Designing a minibinder against ribonuclease H

The surface covered by the binder had two adjoining parts: the exposed edge of a beta sheet, and a helical face where hydrophobic side chains lay among charged ones. The target was ribonuclease H from Microvirga tunisiensis, and the binder was a miniprotein of 64 residues. All structures and binding outcomes described here came from computation, not from measurement.

Target sequence: MTNEHAEPVIVAYVNGHTVGNPGPGGWGIAALAKNGTFQELSGTALGSVTNNQMELLAAIALFSRLDRRTEVIVYADSQYLIHGMNEYLAKWKQKAWRTSDGKPVKNAEFWILLDRLTSRHRVTWNWVPGQFISPGNDVADRLAQTAANSQQLAA

Starting binder sequence: MLKPFPSSFIKEAKKQAKKMSVEEVIKKLFKQPKSDEDLRRLVLLILAVFLGEDLDPKVRTRTR

A model of the two together, with the target as the first chain:
């Protein structure tokens, strides 16, 4: 049919979790490629981190591991992540990553990194409700919780 | 598919993270990376500073 191969397509659920806030943290990813390959990825953070930082880190971990231009359909239950990427990113860039009172945007270092990682990809950011509504989100959430809890026990 | 980082990049990031303050790492963020490789190295540096030594997360792959 077509001789032009479409760029790869993946659907990914990302989630972050902390024990306390701030506290030990973990992040999780559940990703499904068009060819049926399914991957789970998770990691921990050392030291004390916030929930919002782990939500950002989950997305960063996802995009940092793509080795070519990809269409990525992202689902997350984090309003912070989804609204940041869909609504605030352009405004932050326009204002040099400062708020109206001249202070740096919180977590600007993570937002800048994520923006740069996603710029060569075709990315769609979709919010989903948590808990038992999206099986992919439940997987990512459980991965993040397990990782965060393992970090607490190793403390 | 999600690919692991090259081991040489991870080793370099850990080494640099021990030598650099958070402020120095953040200054690198505001400079345009010259290539995708420089961006990936910057990612690993940020992860090393904020996540410590866990740069090689658990990965499980299934084909269905």
């Amino acid at each position: 049919m077509t001789n032009e191969h479409a760029e790869p397509v993946i659907v990914a659920y990302v989630n972050g979790h902390t024990v306390g806030n701030p506290g030990p943290g973990g992040w999780g990813i559940a990703a499904l490629a068009k060819n049926g390959t399914f991957q789970e990825l998770s990691g921990t953070a050392l030291g004390s981190v916030t929930n919002n930082q782990m939500e950002l880190l989950a997305a960063i971990a996802l995009f940092s591991r793509l080795d070519r231009r990809t269409e990525v359909i992202v689902y997350a239950d984090s309003q912070y992540l989804i609204h940041g990427m869909n609504e605030y990113l352009a405004k932050w860039k326009q204002k040099a990553w400062r708020t109206s009172d001249g202070k740096p945007v919180k977590n600007a270092e993570f937002w800048i990194l994520l923006d740069r990682l996603t710029s060569r990809h075709r990315v769609t950011w979709n919010w989903v409700p948590g808990q038992f509504i999206s099986p992919g989100n439940d997987v990512a959430d459980r991965l993040a919780q397990t990782a965060a809890n393992s970090q607490q026990l190793a403390a | 598919m999600l690919k692991p980082f090259p081991s040489s990049f991870i080793k370099e990031a850990k080494k640099q993270a021990k030598k650099m303050s958070v402020e120095e790492v953040i200054k690198k963020l505001f400079k345009q990376p010259k290539s995708d490789e420089d961006l990936r190295r910057l990612v690993l540096l940020i992860l090393a500073v904020f996540l410590g030594e866990d740069l090689d997360p658990k990965v499980r792959t299934r084909t269905r």

In the starting model, the binder's C-terminal strand paired with the target's sheet edge, from G36 to S42. Its second and third helices lay against the helical face, around target L57, S64, L113 and R116, and its N-terminal loop rested between the two regions. Each trial made one change to the binder and was compared with the incumbent, the best design up to that point.

In trial 1, D36K lowered the predicted affinity. Binder D36, in the third helix, had formed a salt bridge with target R120. The lysine variant could not be placed on the target with confidence, so its contacts were unknown, but the charge reversal probably replaced an attraction with a repulsion.

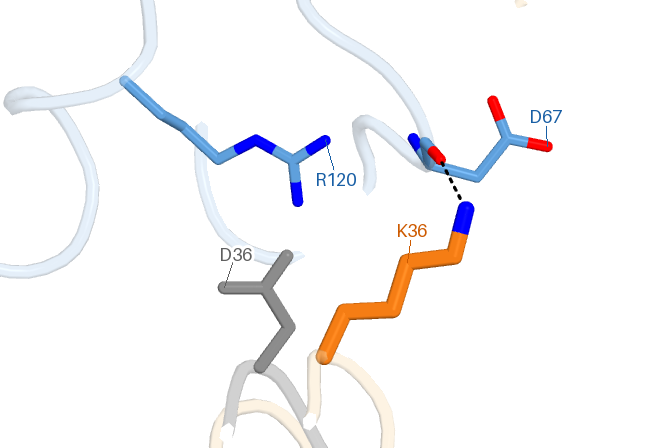
The D36K change near target D67 and R120, with the old side chain in gray, the new one in orange and target residues in blue. Throughout, dashed lines are the polar contacts of just the one model drawn; the description keeps to bonds found in a majority of the models.

T63Q, in trial 2, was predicted to boost binding. The threonine, near the end of the binder's strand, had only grazed target G36 and T37. Glutamine packed against T37 and hydrogen-bonded to it, suggesting that a longer polar side chain could bridge the gap. This design became the incumbent.

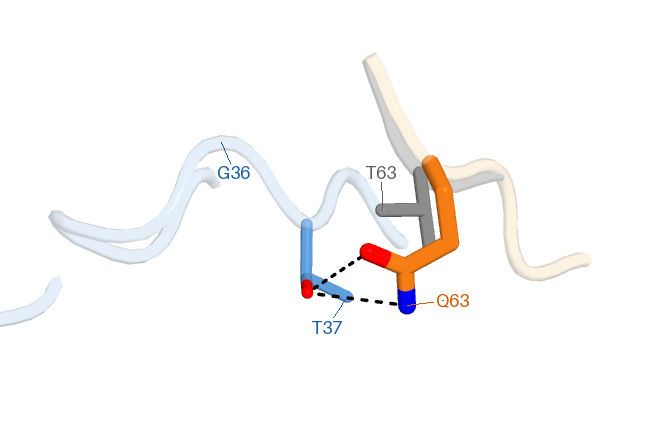
T63Q beside target G36 and T37.

Trial 3 introduced L47E, and predicted affinity fell sharply. The leucine, in the binder's third helix, had packed against target L57, and the variant had no dependable pose. A carboxylate is costly to remove from water, and a hydrophobic neighbor would likely offer nothing in return.

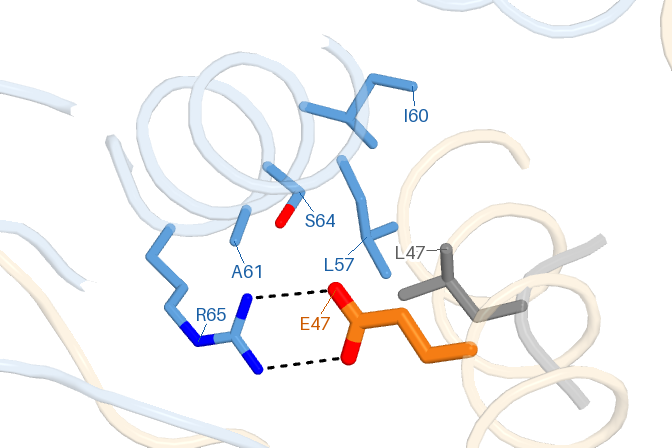
L47E with target L57, I60, S64 and R65.

L29A was expected to hurt binding in trial 4. From the binder's second helix, L29 had packed against target E109, I112 and L113, while its backbone hydrogen-bonded to R116. Alanine kept that bond and the contact with E109, but reached neither I112 nor L113, and binder V43 lost touch with target S64. A methyl group seemed too small to cover this hydrophobic patch.

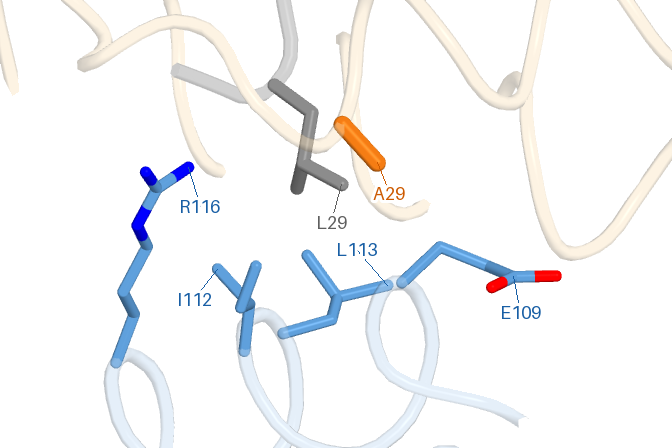
L29A among target E109, I112, L113 and R116.

With M1Y, trial 5 ranked lower than the incumbent. The binder's first residue had lain across target I10, A31, A33, T37 and Q39 on the sheet. No reliable placement emerged for the variant. A flexible methionine may have followed this surface more easily than a rigid aromatic ring could.

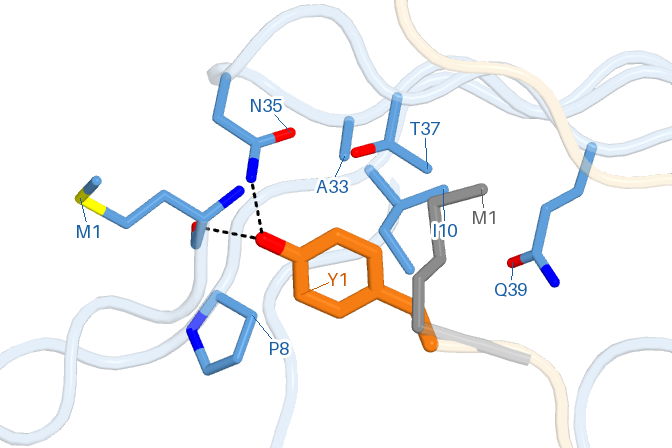
The binder's M1Y change near target I10, A33, T37 and Q39.

Trial 6 tested V43I, which was predicted to destabilize the complex. The valine, in the binder's third helix, had sat against target S64, L113 and L117. The variant's pose was uncertain. Isoleucine is just as suited to hydrophobic surroundings, so its extra carbon may have crowded a site that was already filled.

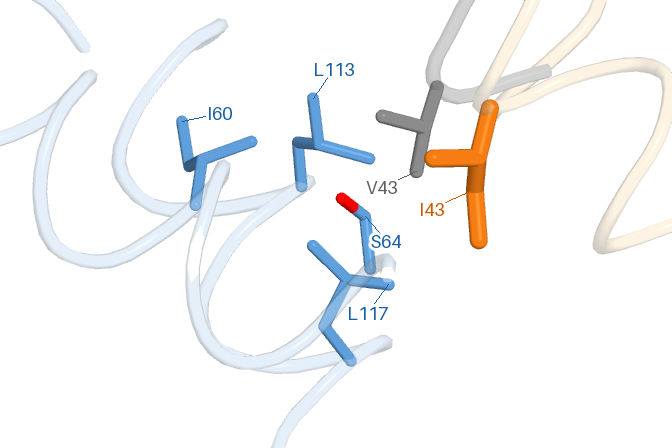
V43I with target I60, S64, L113 and L117.

R40N, in trial 7, was predicted to diminish binding greatly. Reaching from the binder's third helix, the arginine had hydrogen-bonded to the backbone of target S64 and L66 and packed against D67, despite the like charge of target R120 nearby. The variant gave no trustworthy pose. Asparagine might have lacked the reach, or it might have weakened the helix, since it is a poor helix former.

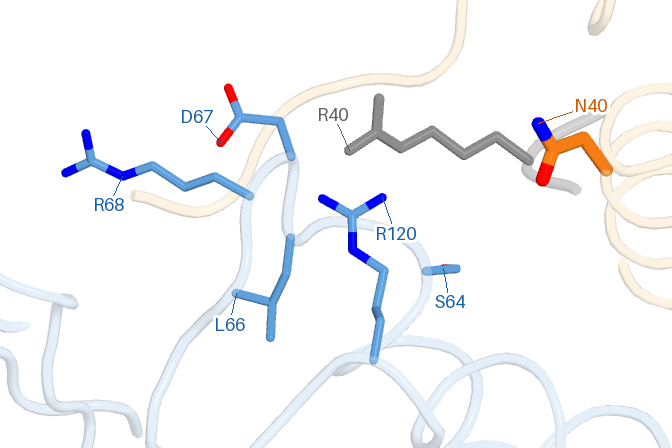
R40N near target S64, L66, D67 and R120.

Predicted affinity fell with M1F in trial 8. Phenylalanine kept the methionine's contacts on the target's sheet and added L32, while binder P33 came away from target R116. The local contacts did not explain the decline. Together with the tyrosine result, it suggested that an aromatic ring suited this position less well than methionine.

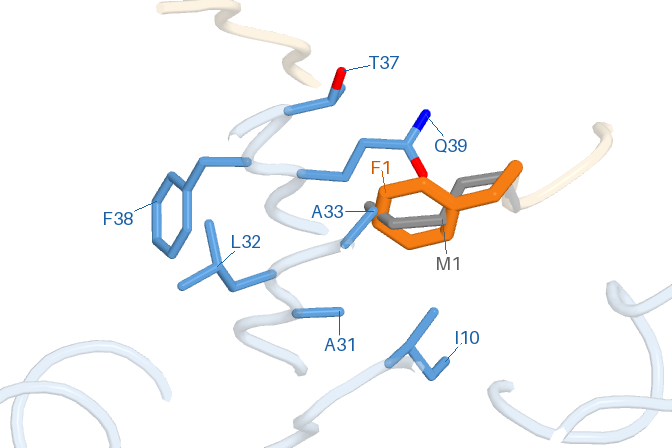
M1F against target I10, A31, L32, A33, T37 and Q39.

Trial 9, L29Q, ranked far lower. The binder's leucine had covered target I112 and L113, and with glutamine the complex could not be modelled confidently. Alanine had merely uncovered part of this patch, whereas glutamine presumably brought a polar amide against it, which could account for the larger penalty.

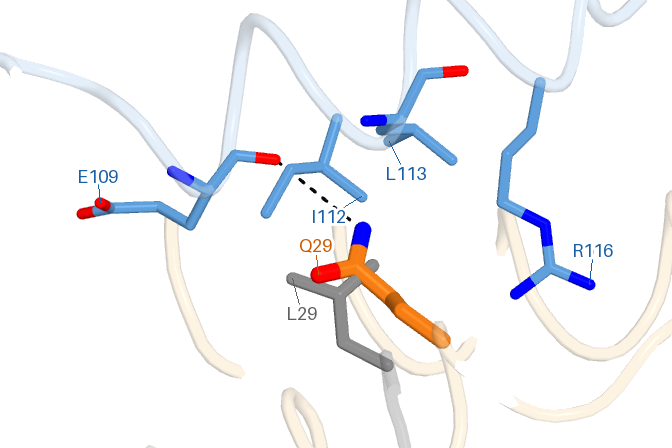
L29Q beside target E109, I112, L113 and R116.

In trial 10, L55K was expected to hurt binding badly. This leucine, in the loop before the binder's strand, had scarcely touched target R65, and the variant's position on the target was unresolved. So little contact could not explain so large an effect. The leucine may have supported the binder's own structure, or the added positive charge may have been unwelcome near R65.

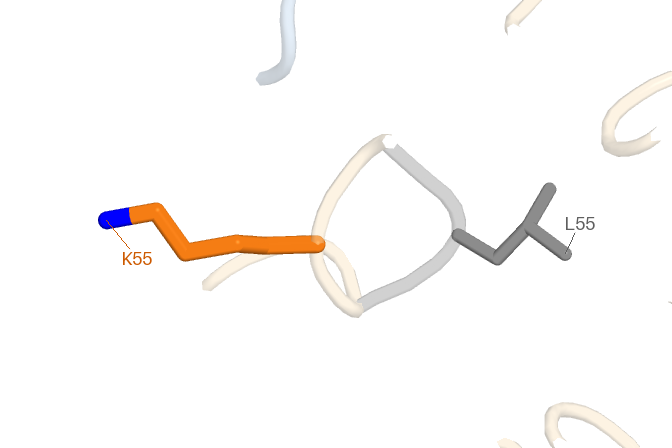
L55K, with the variant laid onto the earlier design's pose and no target residue close enough to be drawn.

R64V raised the predicted affinity in trial 11. In the incumbent, the binder's C-terminal arginine had only brushed target G36. Valine formed a backbone hydrogen bond with G36 and packed against both G36 and F38, although binder Q63 stopped packing on target T37. Beta-branched residues favor an extended backbone, so valine probably secured the end of the strand pairing. The new incumbent carried T63Q+R64V.

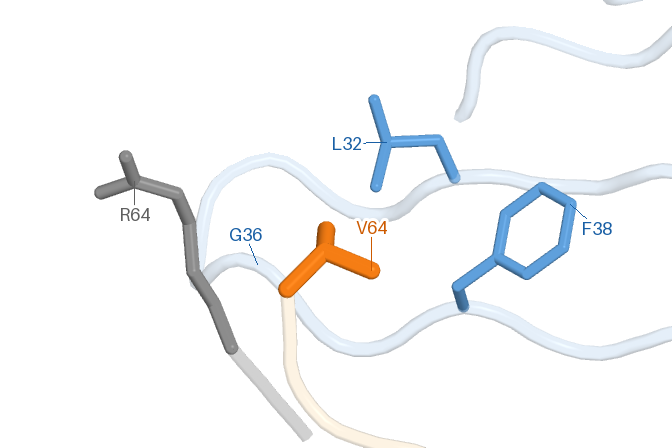
R64V with target L32, G36 and F38.

Trial 12 made the change P57N, which was predicted to diminish binding. The proline, just before the binder's strand, had packed against target W27 and R65, whereas asparagine held no lasting contact. The backbone hydrogen bond between binder K58 and target S42 also disappeared, as did the packing of binder L2 on target L41. The proline ring likely provided both a nonpolar surface for the tryptophan and a rigid entry into the strand.

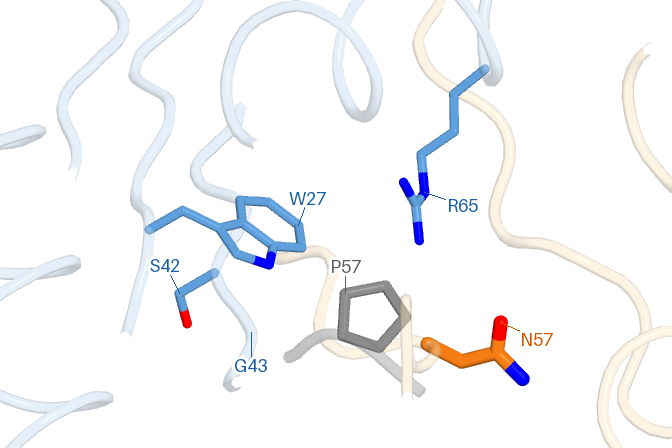
P57N near target W27, S42 and R65.

L29V, in trial 13, was predicted to stabilize the complex. Valine retained the leucine's packing on target E109, I112 and L113 and its backbone bond to R116. Elsewhere, binder I26 gained contact with target E109, and binder L51 with target A45. Binder R40 lost its contacts with target S64, L66 and D67, so these were apparently dispensable in this setting. Smaller than leucine, larger than alanine and without glutamine's polarity, valine may have covered the patch while letting the helices settle differently. The incumbent now held L29V+T63Q+R64V.

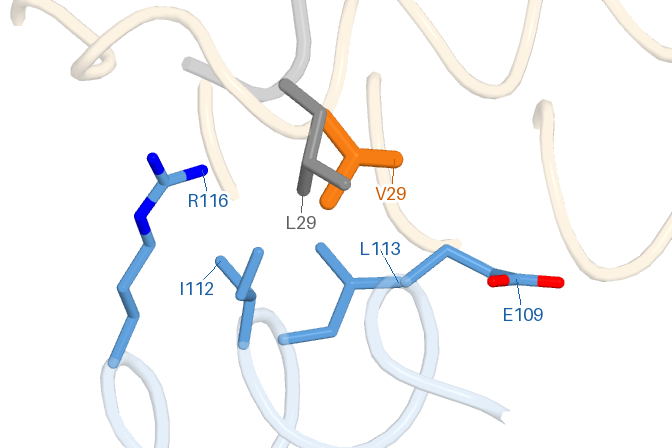
L29V among target E109, I112, L113 and R116.

Predicted affinity dropped steeply with I46A in trial 14. The isoleucine, in the binder's third helix, had packed against target F110 and L113, and alanine reached only L113. Surrounding contacts shifted: binder V22 met target E109, for example, while binder L42 left target L113 and binder P33 left target R116. The truncation probably opened a hydrophobic gap that rearrangement could not fill.

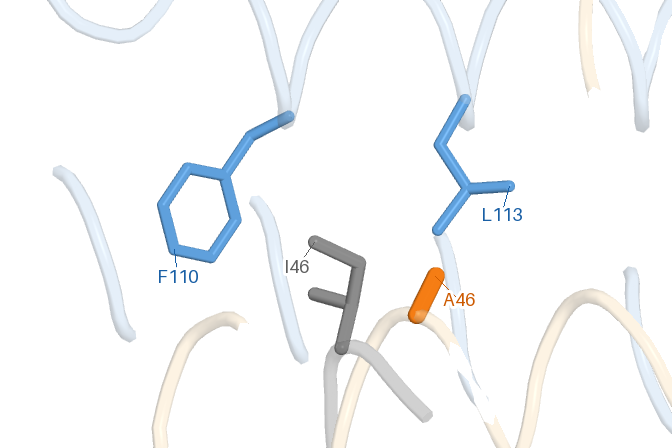
I46A beside target F110 and L113.

Trial 15 brought E53V and ranked lower. The glutamate, in the loop after the binder's third helix, had hardly touched target L46. Valine packed against target A45 and L57, and binder L51 gained a backbone bond to target G47 while losing its packing on A45. Farther away, the backbones of binder V29 and K31 lost their hydrogen bonds to target R116. The new hydrophobic contacts may have drawn the binder out of position at the other end of the helical face.

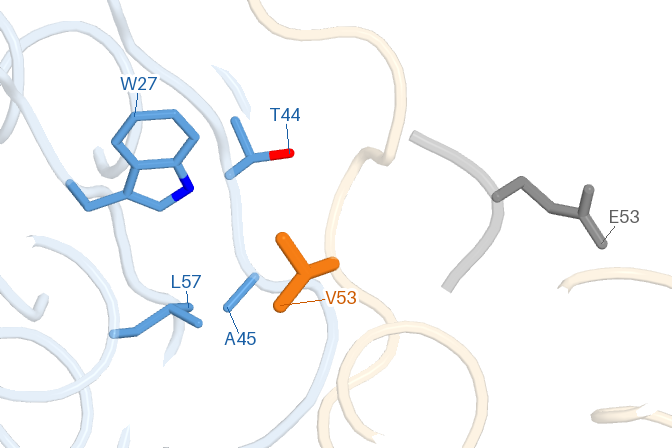
E53V with target W27, T44, A45 and L57, the old binder laid onto the new pose.

P57D was expected to hurt binding in trial 16. Like asparagine, aspartate gave up the proline's packing on target W27 and R65, and it formed no stable salt bridge with that arginine. Binder F30 and F50 found new contacts, but binder D36 lost its salt bridge to target R120, and binder L2 and L39 left target L41 and L117, respectively. Both replacements pointed to the value of the proline's shape and nonpolar ring.

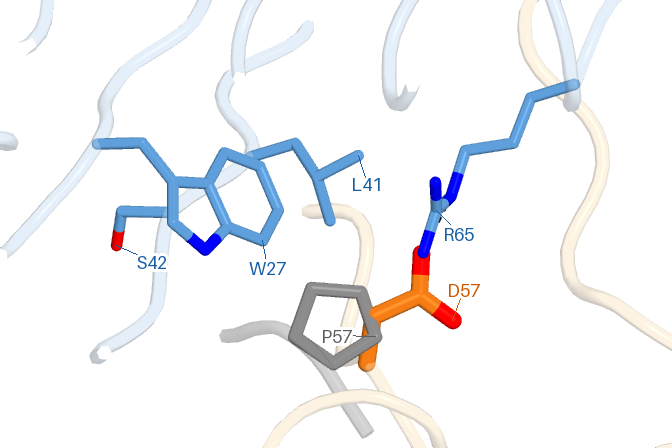
P57D near target W27, L41, S42 and R65.

In trial 17, T61H was predicted to destabilize the complex severely. In the middle of the binder's strand, threonine had both hydrogen-bonded to target Q39 and packed against it. Histidine kept only the hydrogen bond. Binder Q63 also lost the bonds it had been making to the backbone of target N35 and G36, and binder L42 left target L113. The bulkier ring may have fitted poorly and loosened the end of the strand.

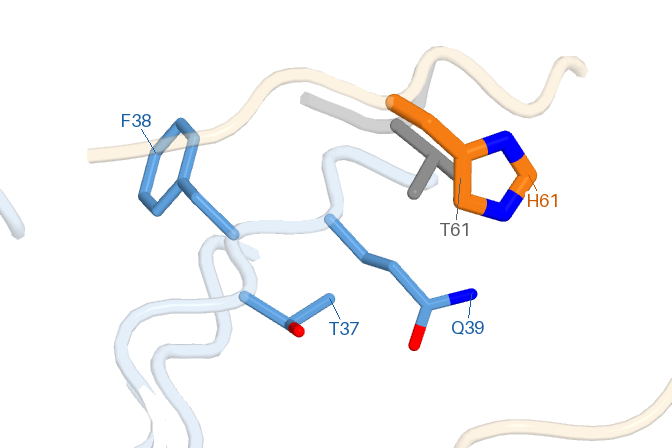
T61H beside target T37, F38 and Q39.

Trial 18, L39P, ranked far below the incumbent. The leucine, in the binder's third helix, had packed against target R116 and L117, whereas proline made only glancing contact with L113 and R116. The salt bridge from binder D36 to target R120 was lost, despite new packing by binder F30 and L47. Proline has no backbone amide hydrogen, so it probably distorted the helix as well as removing a hydrophobic contact.

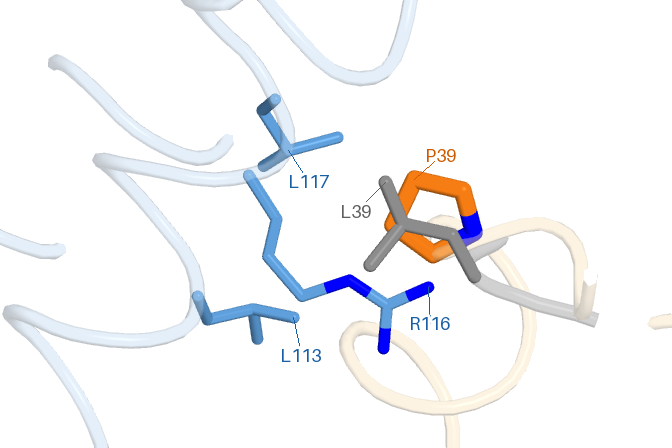
L39P with target L113, R116 and L117.

The best design overall was that of trial 13, carrying L29V+T63Q+R64V. It ranked far higher than the starting binder, and its interface was predicted with confidence.

Final binder sequence: MLKPFPSSFIKEAKKQAKKMSVEEVIKKVFKQPKSDEDLRRLVLLILAVFLGEDLDPKVRTRQV

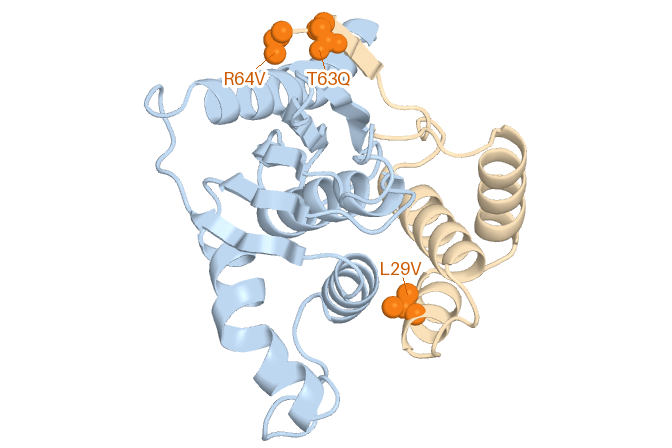
The whole final complex, with the target in pale blue, the binder in pale orange and the side chains that differ from the start as orange spheres.

Along the target's sheet edge, the predictions favored a binder strand paired with G36, F38, E40 and S42. They preferred proline at binder position 57 against target W27, a compact threonine at 61 against target Q39, a longer polar glutamine at 63, and valine at 64 against target F38. At binder position 1, flexible methionine ranked above both aromatic replacements.

On the helical face, the predictions favored aliphatic side chains of the proper size over target F110, I112, L113 and L117: valine at binder positions 29 and 43, leucine at 39 and isoleucine at 46. Around these, the preferred design had an aspartate at binder position 36 facing target R120, and backbone hydrogen bonds to target R116. Binder R40, L47 and L55 were also worth keeping, although the final contacts did not show why.

The predictions disfavored polar or charged groups on the hydrophobic patches, truncation to alanine, extra bulk at binder positions 43 and 61, proline in the third helix, and a positive charge facing target R120. Nor did they reward added contact for its own sake, since M1F and E53V each touched more of the target locally and still ranked lower.